User: The target is small ribosomal subunit protein uS10: MKGQRIRIKLQGFDYRVIDQSALEIVETAKRSGARVSGPIPLPTRVEKLSVNRSPHVDKKSMEQFETRTHKRLIDIIEPTAQTVDELKKLNLPSGVDITINV
The starting antibody Fv is: VH: EVQLLESGGGLVQPGGSLRLSCAASGFYVENDDMSWVRQAPGKGLEWVSSISLVRGTTYYADSVKGRFTISRDNSKNTLYLQMNSLRAEDTAVYYCARESEYYLTGKDKIPVWGQGTTVTVSS VL: QAVLTQPASLSASPGASASLTCTLRSGISVGDYSIYWYQQKPGSPPQYLLRYGIYGLKQQGSGVPSRFSGSKDASANAGILLISGLQSEDEADYYCMIEFDGRQVFGGGTKLTVL

Modelled complex:
């Protein structure tokens, strides 16, 4: 049954914060009696930005910066309404985008 | 802002092929489940195909299975629908759509639909 | 045997309420599914209204007024879209949808006329 599973996506720039948040979600779901699959890493999105380091156009060197968006997927199997209520109560850090789907 | 823009529709003879494109902006197609939905003239909405973010699993309506292929190109941030062996009953406006999600830490992710692209299959 | 059944048309007066039904076939229960609702006006793409889900989850579409609400009627095995305080701009086609057996399934749509 498609309504027997909650899918949680996490993303952000700091993998340590994301993995800590994923652990809190897994622990909370398990305490509510649900089973958990994951966290599964999804492909990291890498974006490169080029900026000029010189205030003058005659310097040709450029700096590249990259941003890495780390992503995790968690499936919560056979959740209850209590499971969802407890997940909503989590005090998760800023810098992590966390979405759920049923 | 999140936008989807379909293109590639047109007039084609039965048995022909078309590839529809759906260019995404404001989000990355690799991060969300995506779908194609069609509407024949004067008719209701009919789901055609979906692609899941999990391993790129694909799903198809029975009416198109074996003839249509959904795919995405993450480097171009674009969703595709390859339509082969087209039939008169495939005549429709084709919409691409992003699936909805609930946010725990912010505003919900609502479904987004494009404006549609028209496919006409006629002799 | 359709998975979702909607009446083809419904009429209601301005200021009144309209209750649009989306009935699931026997063998599946409305309690197990999120019911999605879309509005479509002539010449326009469908617009998402709301989702009335399971596990206490609900979602309102961006800019959709609170006079649009969802519910479920377990005895009728149906999702319900309630539109209160009907306005002339509410005249449109309304579609329900569920995810069923790995697929998305739309109802046939209801044409709402505001008279």
């Amino acid at each position: 049954m498609k309504g027997q599973r909650i899918r949680i996506k996490l993303q952000g720039f700091d993998y340590r914060v994301i993995d800590q948040s994923a652990l809190e979600i897994v622990e909370t779901a398990k305490r509510s009696g649900a089973r958990v699959s994951g966290p599964i890493p999804l492909p990291t999105r890498v974006e490169k930005l080029s900026v000029n380091r010189s205030p003058h156009v005659d310097k040709k060197s450029m700096e590249q910066f990259e941003t890495r968006t780390h992503k995790r997927l968690i499936d919560i199997i056979e959740p209850t309404a209590q499971t969802v209520d407890e997940l909503k109560k989590l005090n998760l850090p800023s810098g992590v985008d966390i979405t759920i789907n049923v | 802002e999140v936008q989807l823009l379909e293109s590639g529709g047109g007039l084609v003879q039965p048995g022909g092929s078309l590839r529809l494109s759906c260019a995404a902006s404001g989000f990355y197609v690799e991060n969300d489940d995506m779908s194609w939905v069609r509407q024949a003239p004067g008719k209701g909405l009919e789901w055609v195909s979906s692609i899941s973010l999990v391993r790129g699993t694909t799903y198809y309506a029975d009416s198109v299975k074996g003839r249509f292929t959904i795919s995405r190109d993450n480097s171009k941030n674009t969703l595709y629908l390859q339509m082969n062996s087209l039939r008169a009953e495939d005549t429709a406006v084709y919409y691409c759509a992003r699936e909805s999600e609930y946010y725990l830490t912010g505003k919900d992710k609502i479904p987004v639909w494009g404006q549609g692209t028209t496919v006409t299959v006629s002799s | 045997q359709a998975v979702l059944t909607q009446p083809a048309s419904l009429s209601a007066s301005p200021g009144a309420s309209a209750s649009l039904t989306c009935t699931l076939r026997s063998g599946i229960s409305v309690g197990d599914y999120s019911i999605y609702w879309y509005q479509q006006k002539p010449g326009s793409p469908p617009q998402y209204l709301l989702r009335y889900g399971i596990y206490g989850l609900k979602q309102q579409g961006s800019g959709v007024p609170s006079r649009f609400s969802g519910s479920k009627d377990a005895s009728a095995n149906a999702g319900i879209l309630l539109i209160s305080g009907l306005q002339s701009e509410d005249e449109a086609d309304y579609y329900c949808m569920i995810e069923f057996d790995g697929r998305q399934v739309f109802g046939g749509g209801t044409k709402l006329t505001v008279l």
How does it sit on the target?

Model: The structures and all effects on binding described here come from computation, not experiment. Numbering is sequential along each chain, with HC and LC marking the antibody's heavy and light chains.

In CDR-H3, HC Tyr102 and Leu104 pair backbone to backbone with target Ile100 and Ile98 on a strand. Acidic HC Glu30, Asp32 and Glu101 meet a basic patch formed by target Lys9, Arg45 and Lys71. LC Tyr55 and Leu57 cover a largely nonpolar surface around target Val84.

User: What does HC Leu53 to Trp do?

Model: It is expected to enhance affinity and becomes the baseline. This CDR-H2 leucine rests against target Lys9, Leu42 and Leu73. Tryptophan keeps those contacts and reaches target Arg7. Its broad ring probably covers the patch more fully, although hydrogen bonds to target Asn101 disappear elsewhere.

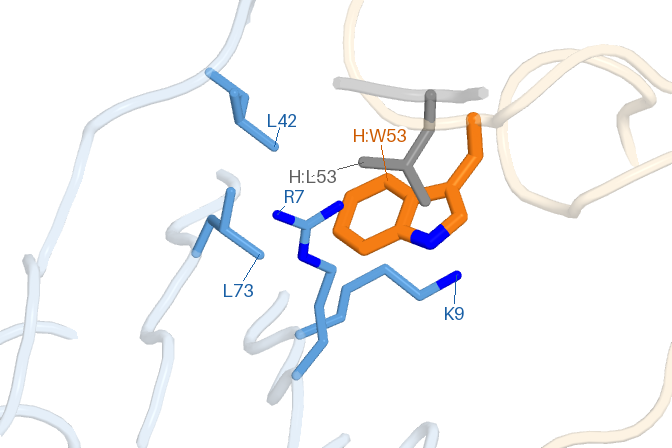
HC Leu53 (gray) to Trp (orange), with target Arg7, Lys9, Leu42 and Leu73 in blue. These views use one predicted model apiece and draw its polar contacts as dashes; the text goes by what most predictions agree on, which may be fewer bonds.

User: And HC Tyr102 to Gly?

Model: The calculation strongly disfavors it. Tyrosine makes a backbone hydrogen bond with target Ile100, whereas the glycine variant cannot be placed reliably. Glycine's flexibility may undermine the strand pairing.

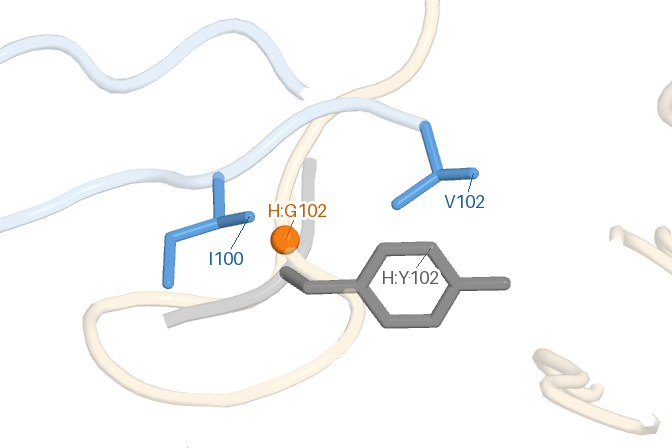
HC Tyr102 to Gly, with target Ile100 and Val102.

User: What about HC Tyr102 to Gln together with HC Tyr103 to His?

Model: The pair is inferior by the score. Glutamine keeps the backbone bond, and histidine retains contact with target Thr99 while adding a hydrogen bond to target Asp97. However, HC Asp32 loses its salt bridge to target Lys9, and HC Leu104 leaves target Lys88. Neither replacement can be blamed alone.

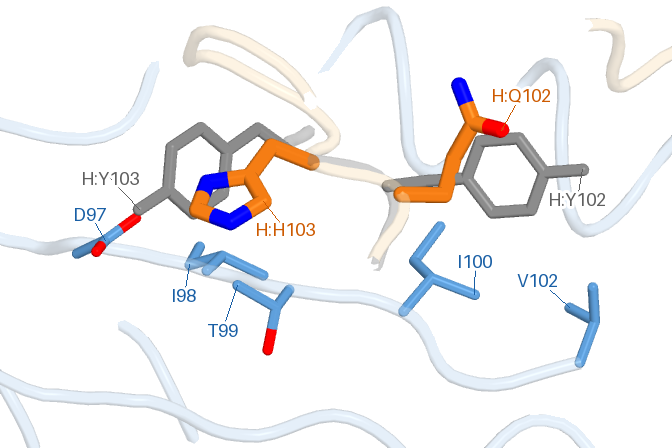
HC Tyr102 to Gln and Tyr103 to His, with target Asp97, Thr99 and Ile100.

User: How does LC Ile54 to Leu fare?

Model: It scores about level, so the baseline stays. In CDR-L2, isoleucine lies against target Val102, which leucine only grazes. A new hydrogen bond from LC Tyr55 to the backbone of target Gly3 may compensate.

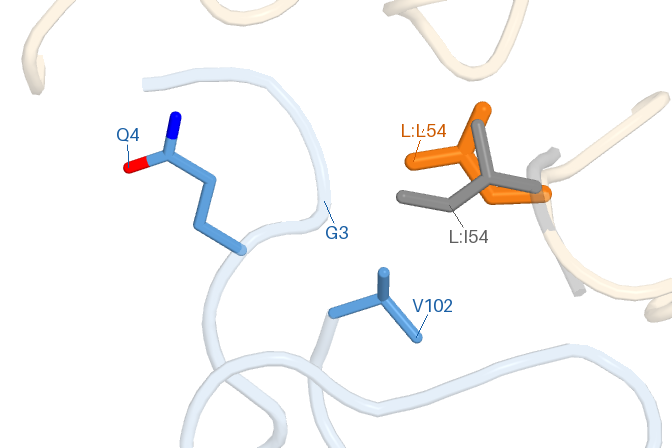
LC Ile54 to Leu, with target Gly3, Gln4 and Val102.

User: And LC Tyr55 to Ser?

Model: This is expected to reduce affinity. The ring spreads across target Ile6, Pro79, Thr80, Ala81, Val84 and Val102. Serine skims only part of that surface and is probably too small to bury it.

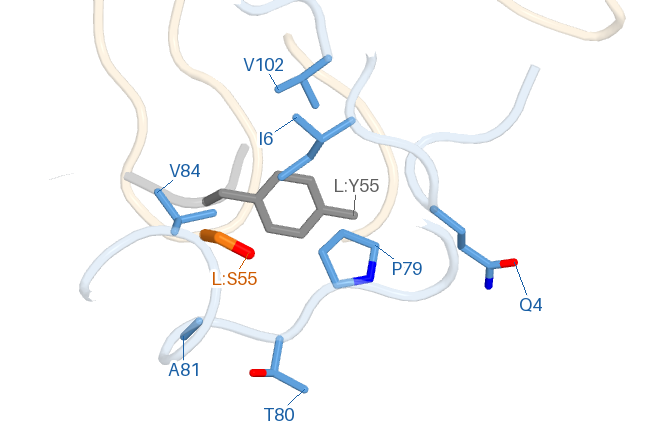
LC Tyr55 to Ser, with target Ile6, Pro79, Val84 and Val102.

User: What happens with LC Tyr33 to Met?

Model: Predicted affinity hardly moves, and tyrosine stays. This CDR-L1 residue only brushes target Met1, and methionine makes no lasting contact, so there seems little to lose.

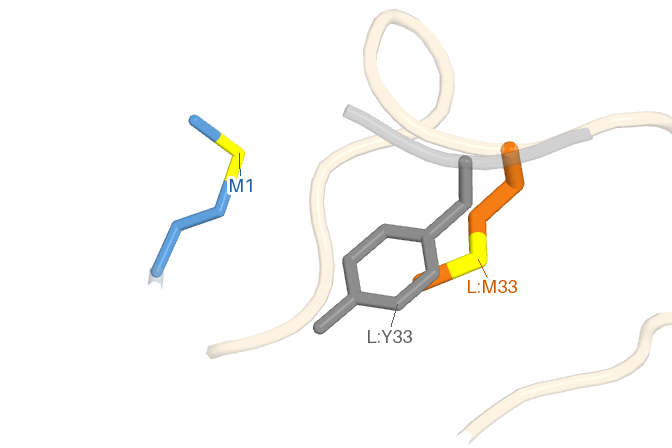
LC Tyr33 to Met, with target Met1.

User: And LC Phe100 to Leu?

Model: The calculation is essentially indifferent, so it is not kept. Neither side chain at this CDR-L3 position steadily engages the target.

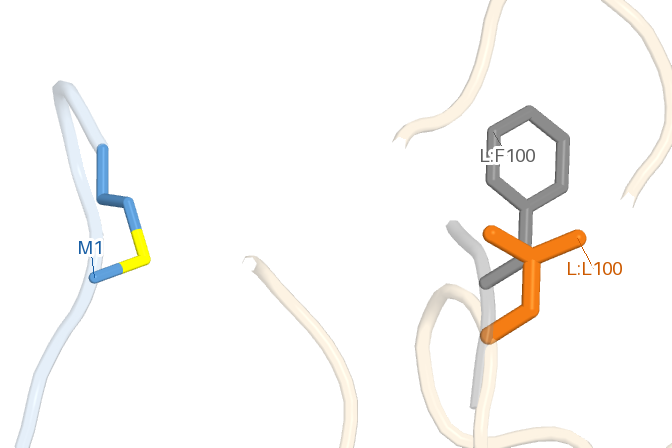
LC Phe100 to Leu, with target Met1.

User: What does HC Glu30 to Asp do?

Model: It is favored by the calculation and joins the baseline. In CDR-H1, glutamate forms salt bridges with target Arg45 and Lys71, while aspartate keeps only the one to Arg45. Meanwhile HC Asn31 gains a hydrogen bond to target Gln11, and HC Tyr103 meets target Asp97. The shorter acid may let its neighbors settle better.

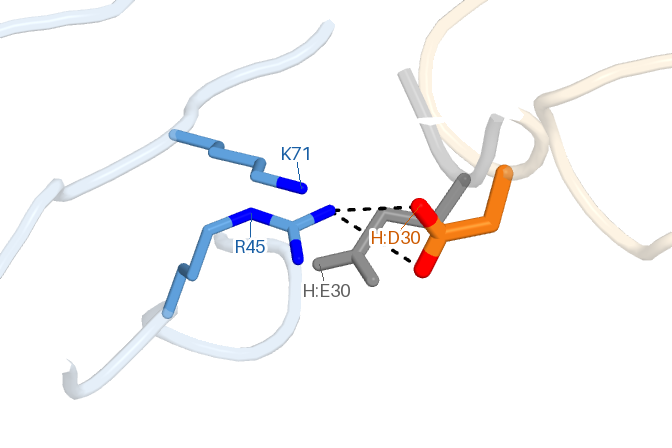
HC Glu30 to Asp, with target Arg45 and Lys71.

User: How about HC Tyr102 to Ile?

Model: By the score, it is inferior. The backbone bond to target Ile100 survives, but contact with target Val102 goes, as does that between HC Leu104 and target Leu87. The aromatic ring may help seat the loop in a way a branched side chain cannot.

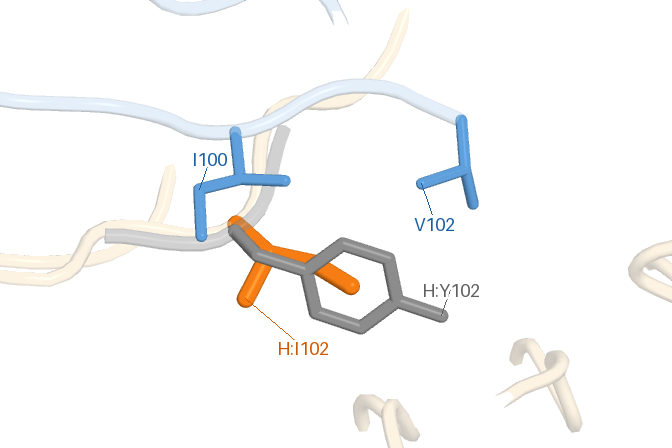
HC Tyr102 to Ile, with target Ile100 and Val102.

User: And HC Tyr28 to Thr?

Model: The calculation disfavors it. Both residues lean on target Arg45 from CDR-H1, but only tyrosine hydrogen bonds to target Glu47. Threonine's hydroxyl presumably cannot reach that far.

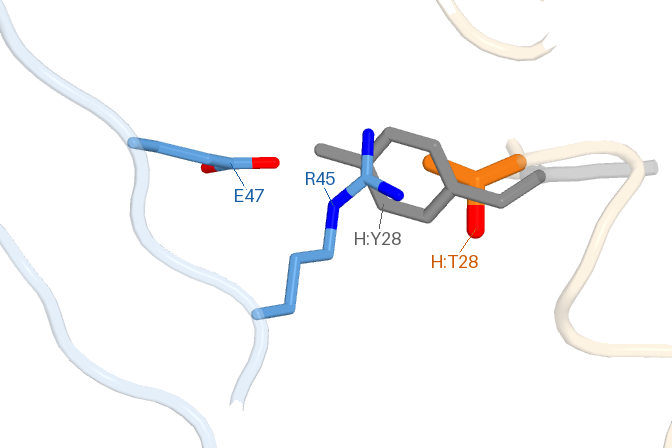
HC Tyr28 to Thr, with target Arg45 and Glu47.

User: What about HC Ser100 to Gly with HC Thr105 to Arg?

Model: Together they are expected to enhance affinity, and both enter the baseline. HC position 100 hardly meets target Asn101 either way. At HC position 105, threonine hydrogen bonds to the backbone of target Val96 and Ile98, while arginine bonds to that of target Leu92, Pro93 and Val96. A long hydrogen bond donor plausibly suits this loop's carbonyls, but the two CDR-H3 replacements cannot be credited separately.

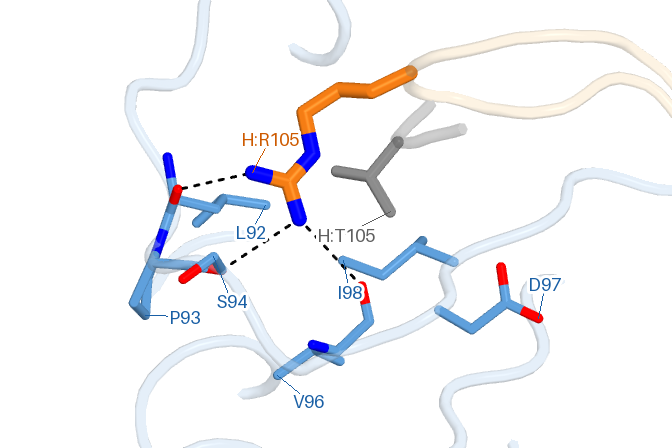
HC Thr105 to Arg, with target Leu92, Pro93, Val96 and Ile98.

User: How does HC Asn31 to Asp fare?

Model: It roughly ties with the baseline and is not kept. The backbone bond to target Lys9 remains, while salt bridges to target Arg45 and Lys71 replace the hydrogen bond to target Gln11. HC Val54 also loses target Leu73, so gains and losses may cancel.

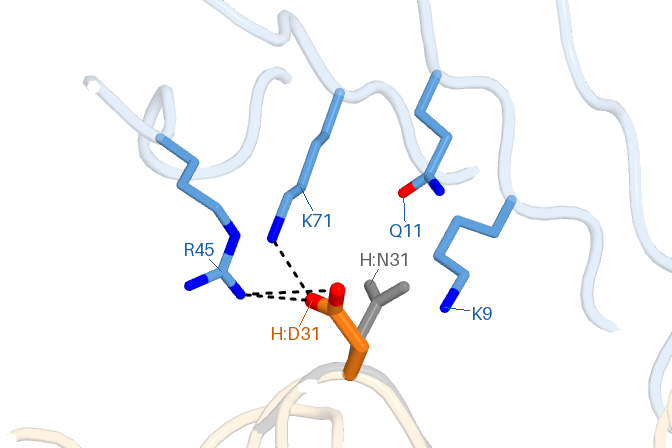
HC Asn31 to Asp, with target Lys9, Gln11, Arg45 and Lys71.

User: And LC Asp32 to Glu?

Model: Expected affinity is about the same, so aspartate stays. This CDR-L1 position trades a glancing contact with target Gln4 for one with target Gly3, and the longer acid finds no firm partner.

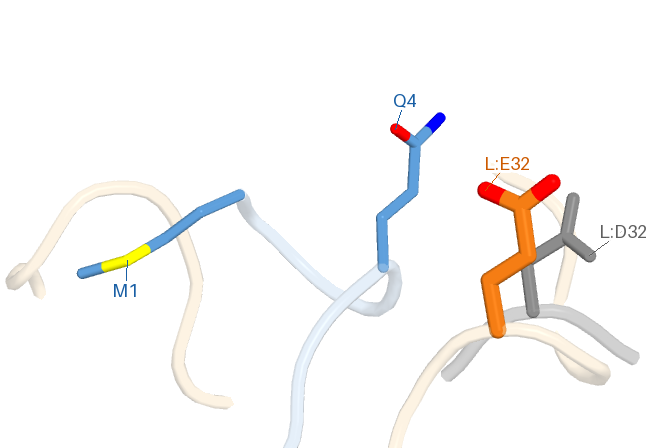
LC Asp32 to Glu, with target Met1 and Gln4.

User: What does HC Arg105 to Tyr do?

Model: The score barely changes, and the baseline keeps arginine. Tyrosine still rests on target Leu92, and bonds to the target backbone at Leu90 and Leu92 instead of Leu92, Pro93 and Val96. A positive charge therefore seems unnecessary here.

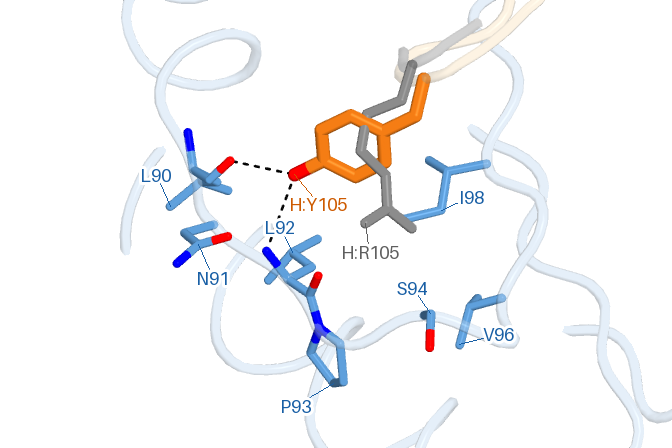
HC Arg105 to Tyr, with target Leu90, Leu92, Pro93 and Val96.

User: And HC Tyr103 to Ser?

Model: This variant is superior by the score and becomes the baseline. Tyrosine presses against target Thr99, whereas serine only brushes target Ile98 and Thr99. The contacts do not explain the gain, though a small residue might ease the strand pairing on either side.

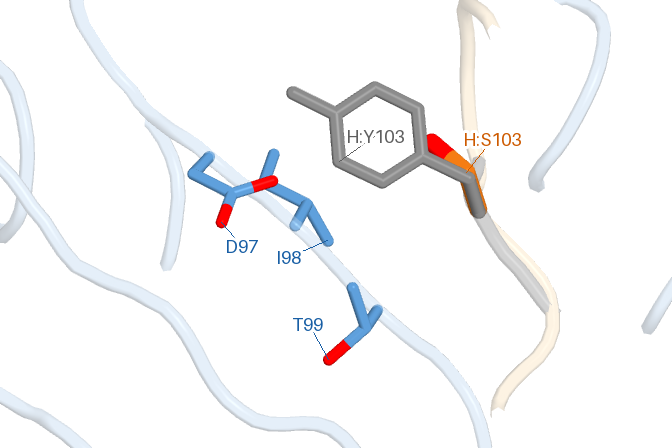
HC Tyr103 to Ser, with target Asp97, Ile98 and Thr99.

User: How about LC Phe100 to Asp?

Model: The calculation shows no real preference, and phenylalanine stays. Like phenylalanine and leucine, aspartate makes no stable target contact here, which probably explains the tolerance.

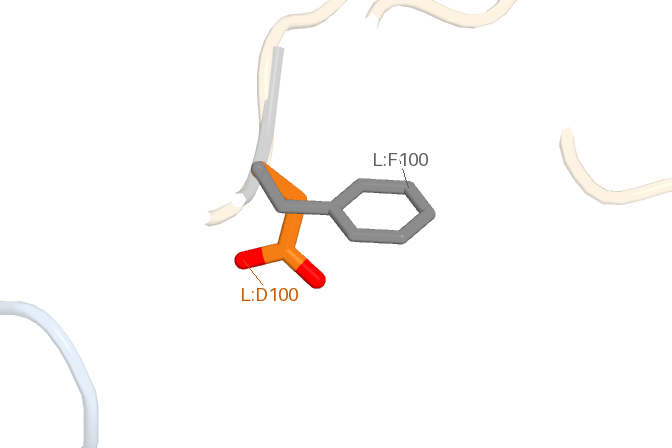
LC Phe100 to Asp, with no target residue close enough to draw.

User: What about HC Asp30 to Glu with HC Tyr102 to Ile?

Model: The combination is expected to reduce affinity sharply. The salt bridge to target Arg45 and the backbone bond to target Ile100 persist, but isoleucine lacks the ring's packing against Ile100. HC Asn31 also loses target Gln11, and HC Leu104 loses target Leu87 and Lys88. Each incoming residue is the inferior option when compared singly, so both probably contribute.

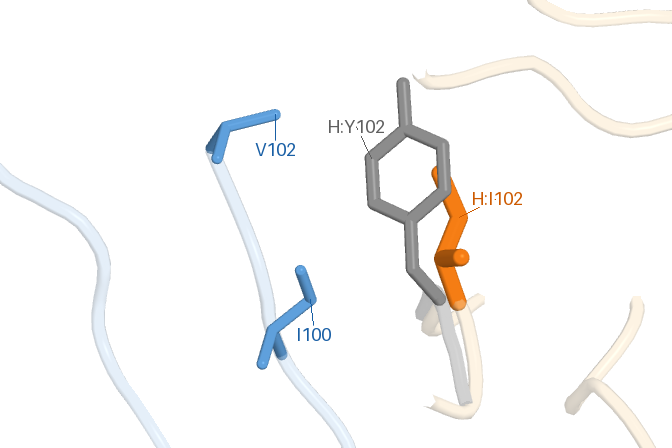
HC Tyr102 to Ile, with target Ile100 and Val102.

User: Which design is best overall?

Model: The baseline carrying HC Asp30, Trp53, Gly100, Ser103 and Arg105, with LC unchanged, is far superior to the start by the score, and its interface is confidently predicted.
Its sequences are: VH: EVQLLESGGGLVQPGGSLRLSCAASGFYVDNDDMSWVRQAPGKGLEWVSSISWVRGTTYYADSVKGRFTISRDNSKNTLYLQMNSLRAEDTAVYYCAREGEYSLRGKDKIPVWGQGTTVTVSS VL: QAVLTQPASLSASPGASASLTCTLRSGISVGDYSIYWYQQKPGSPPQYLLRYGIYGLKQQGSGVPSRFSGSKDASANAGILLISGLQSEDEADYYCMIEFDGRQVFGGGTKLTVL

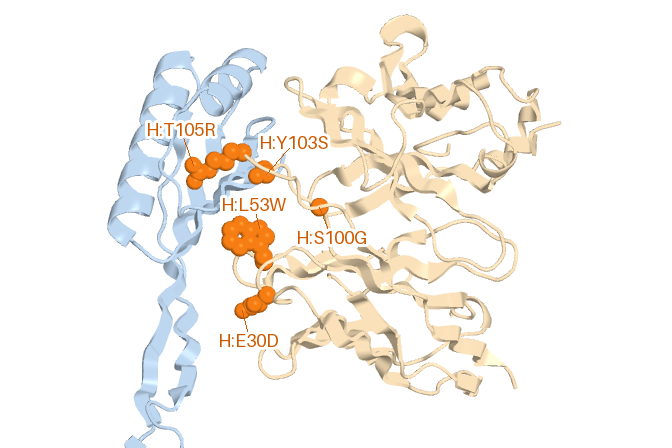
The whole final complex, with the target pale blue, the binder pale orange and side chains that differ from the start as orange spheres.

User: What does this target want from a binder?

Model: The predictions favor backbone pairing with target Ile98 and Ile100, supported by aromatic HC Tyr102 and nonpolar HC Leu104, with a small serine between them. HC Gly100 and Arg105 are favored as a pair, and tyrosine serves about as well as arginine in bonding to the backbone around target Leu92.

At the target's basic patch, they favor a short acid at HC position 30 and a broad ring at HC position 53, while HC Asp32 and Glu101 pair with target Lys9. HC Tyr28 supplies a hydroxyl that reaches target Glu47, and LC Tyr55 a ring that covers the surface around target Val84.

The calculations argue against shrinking either of those tyrosines or replacing HC Tyr102, especially with glycine. They show little to gain from extra charge at HC position 31, or from the replacements tried at LC positions 32, 33, 54 and 100.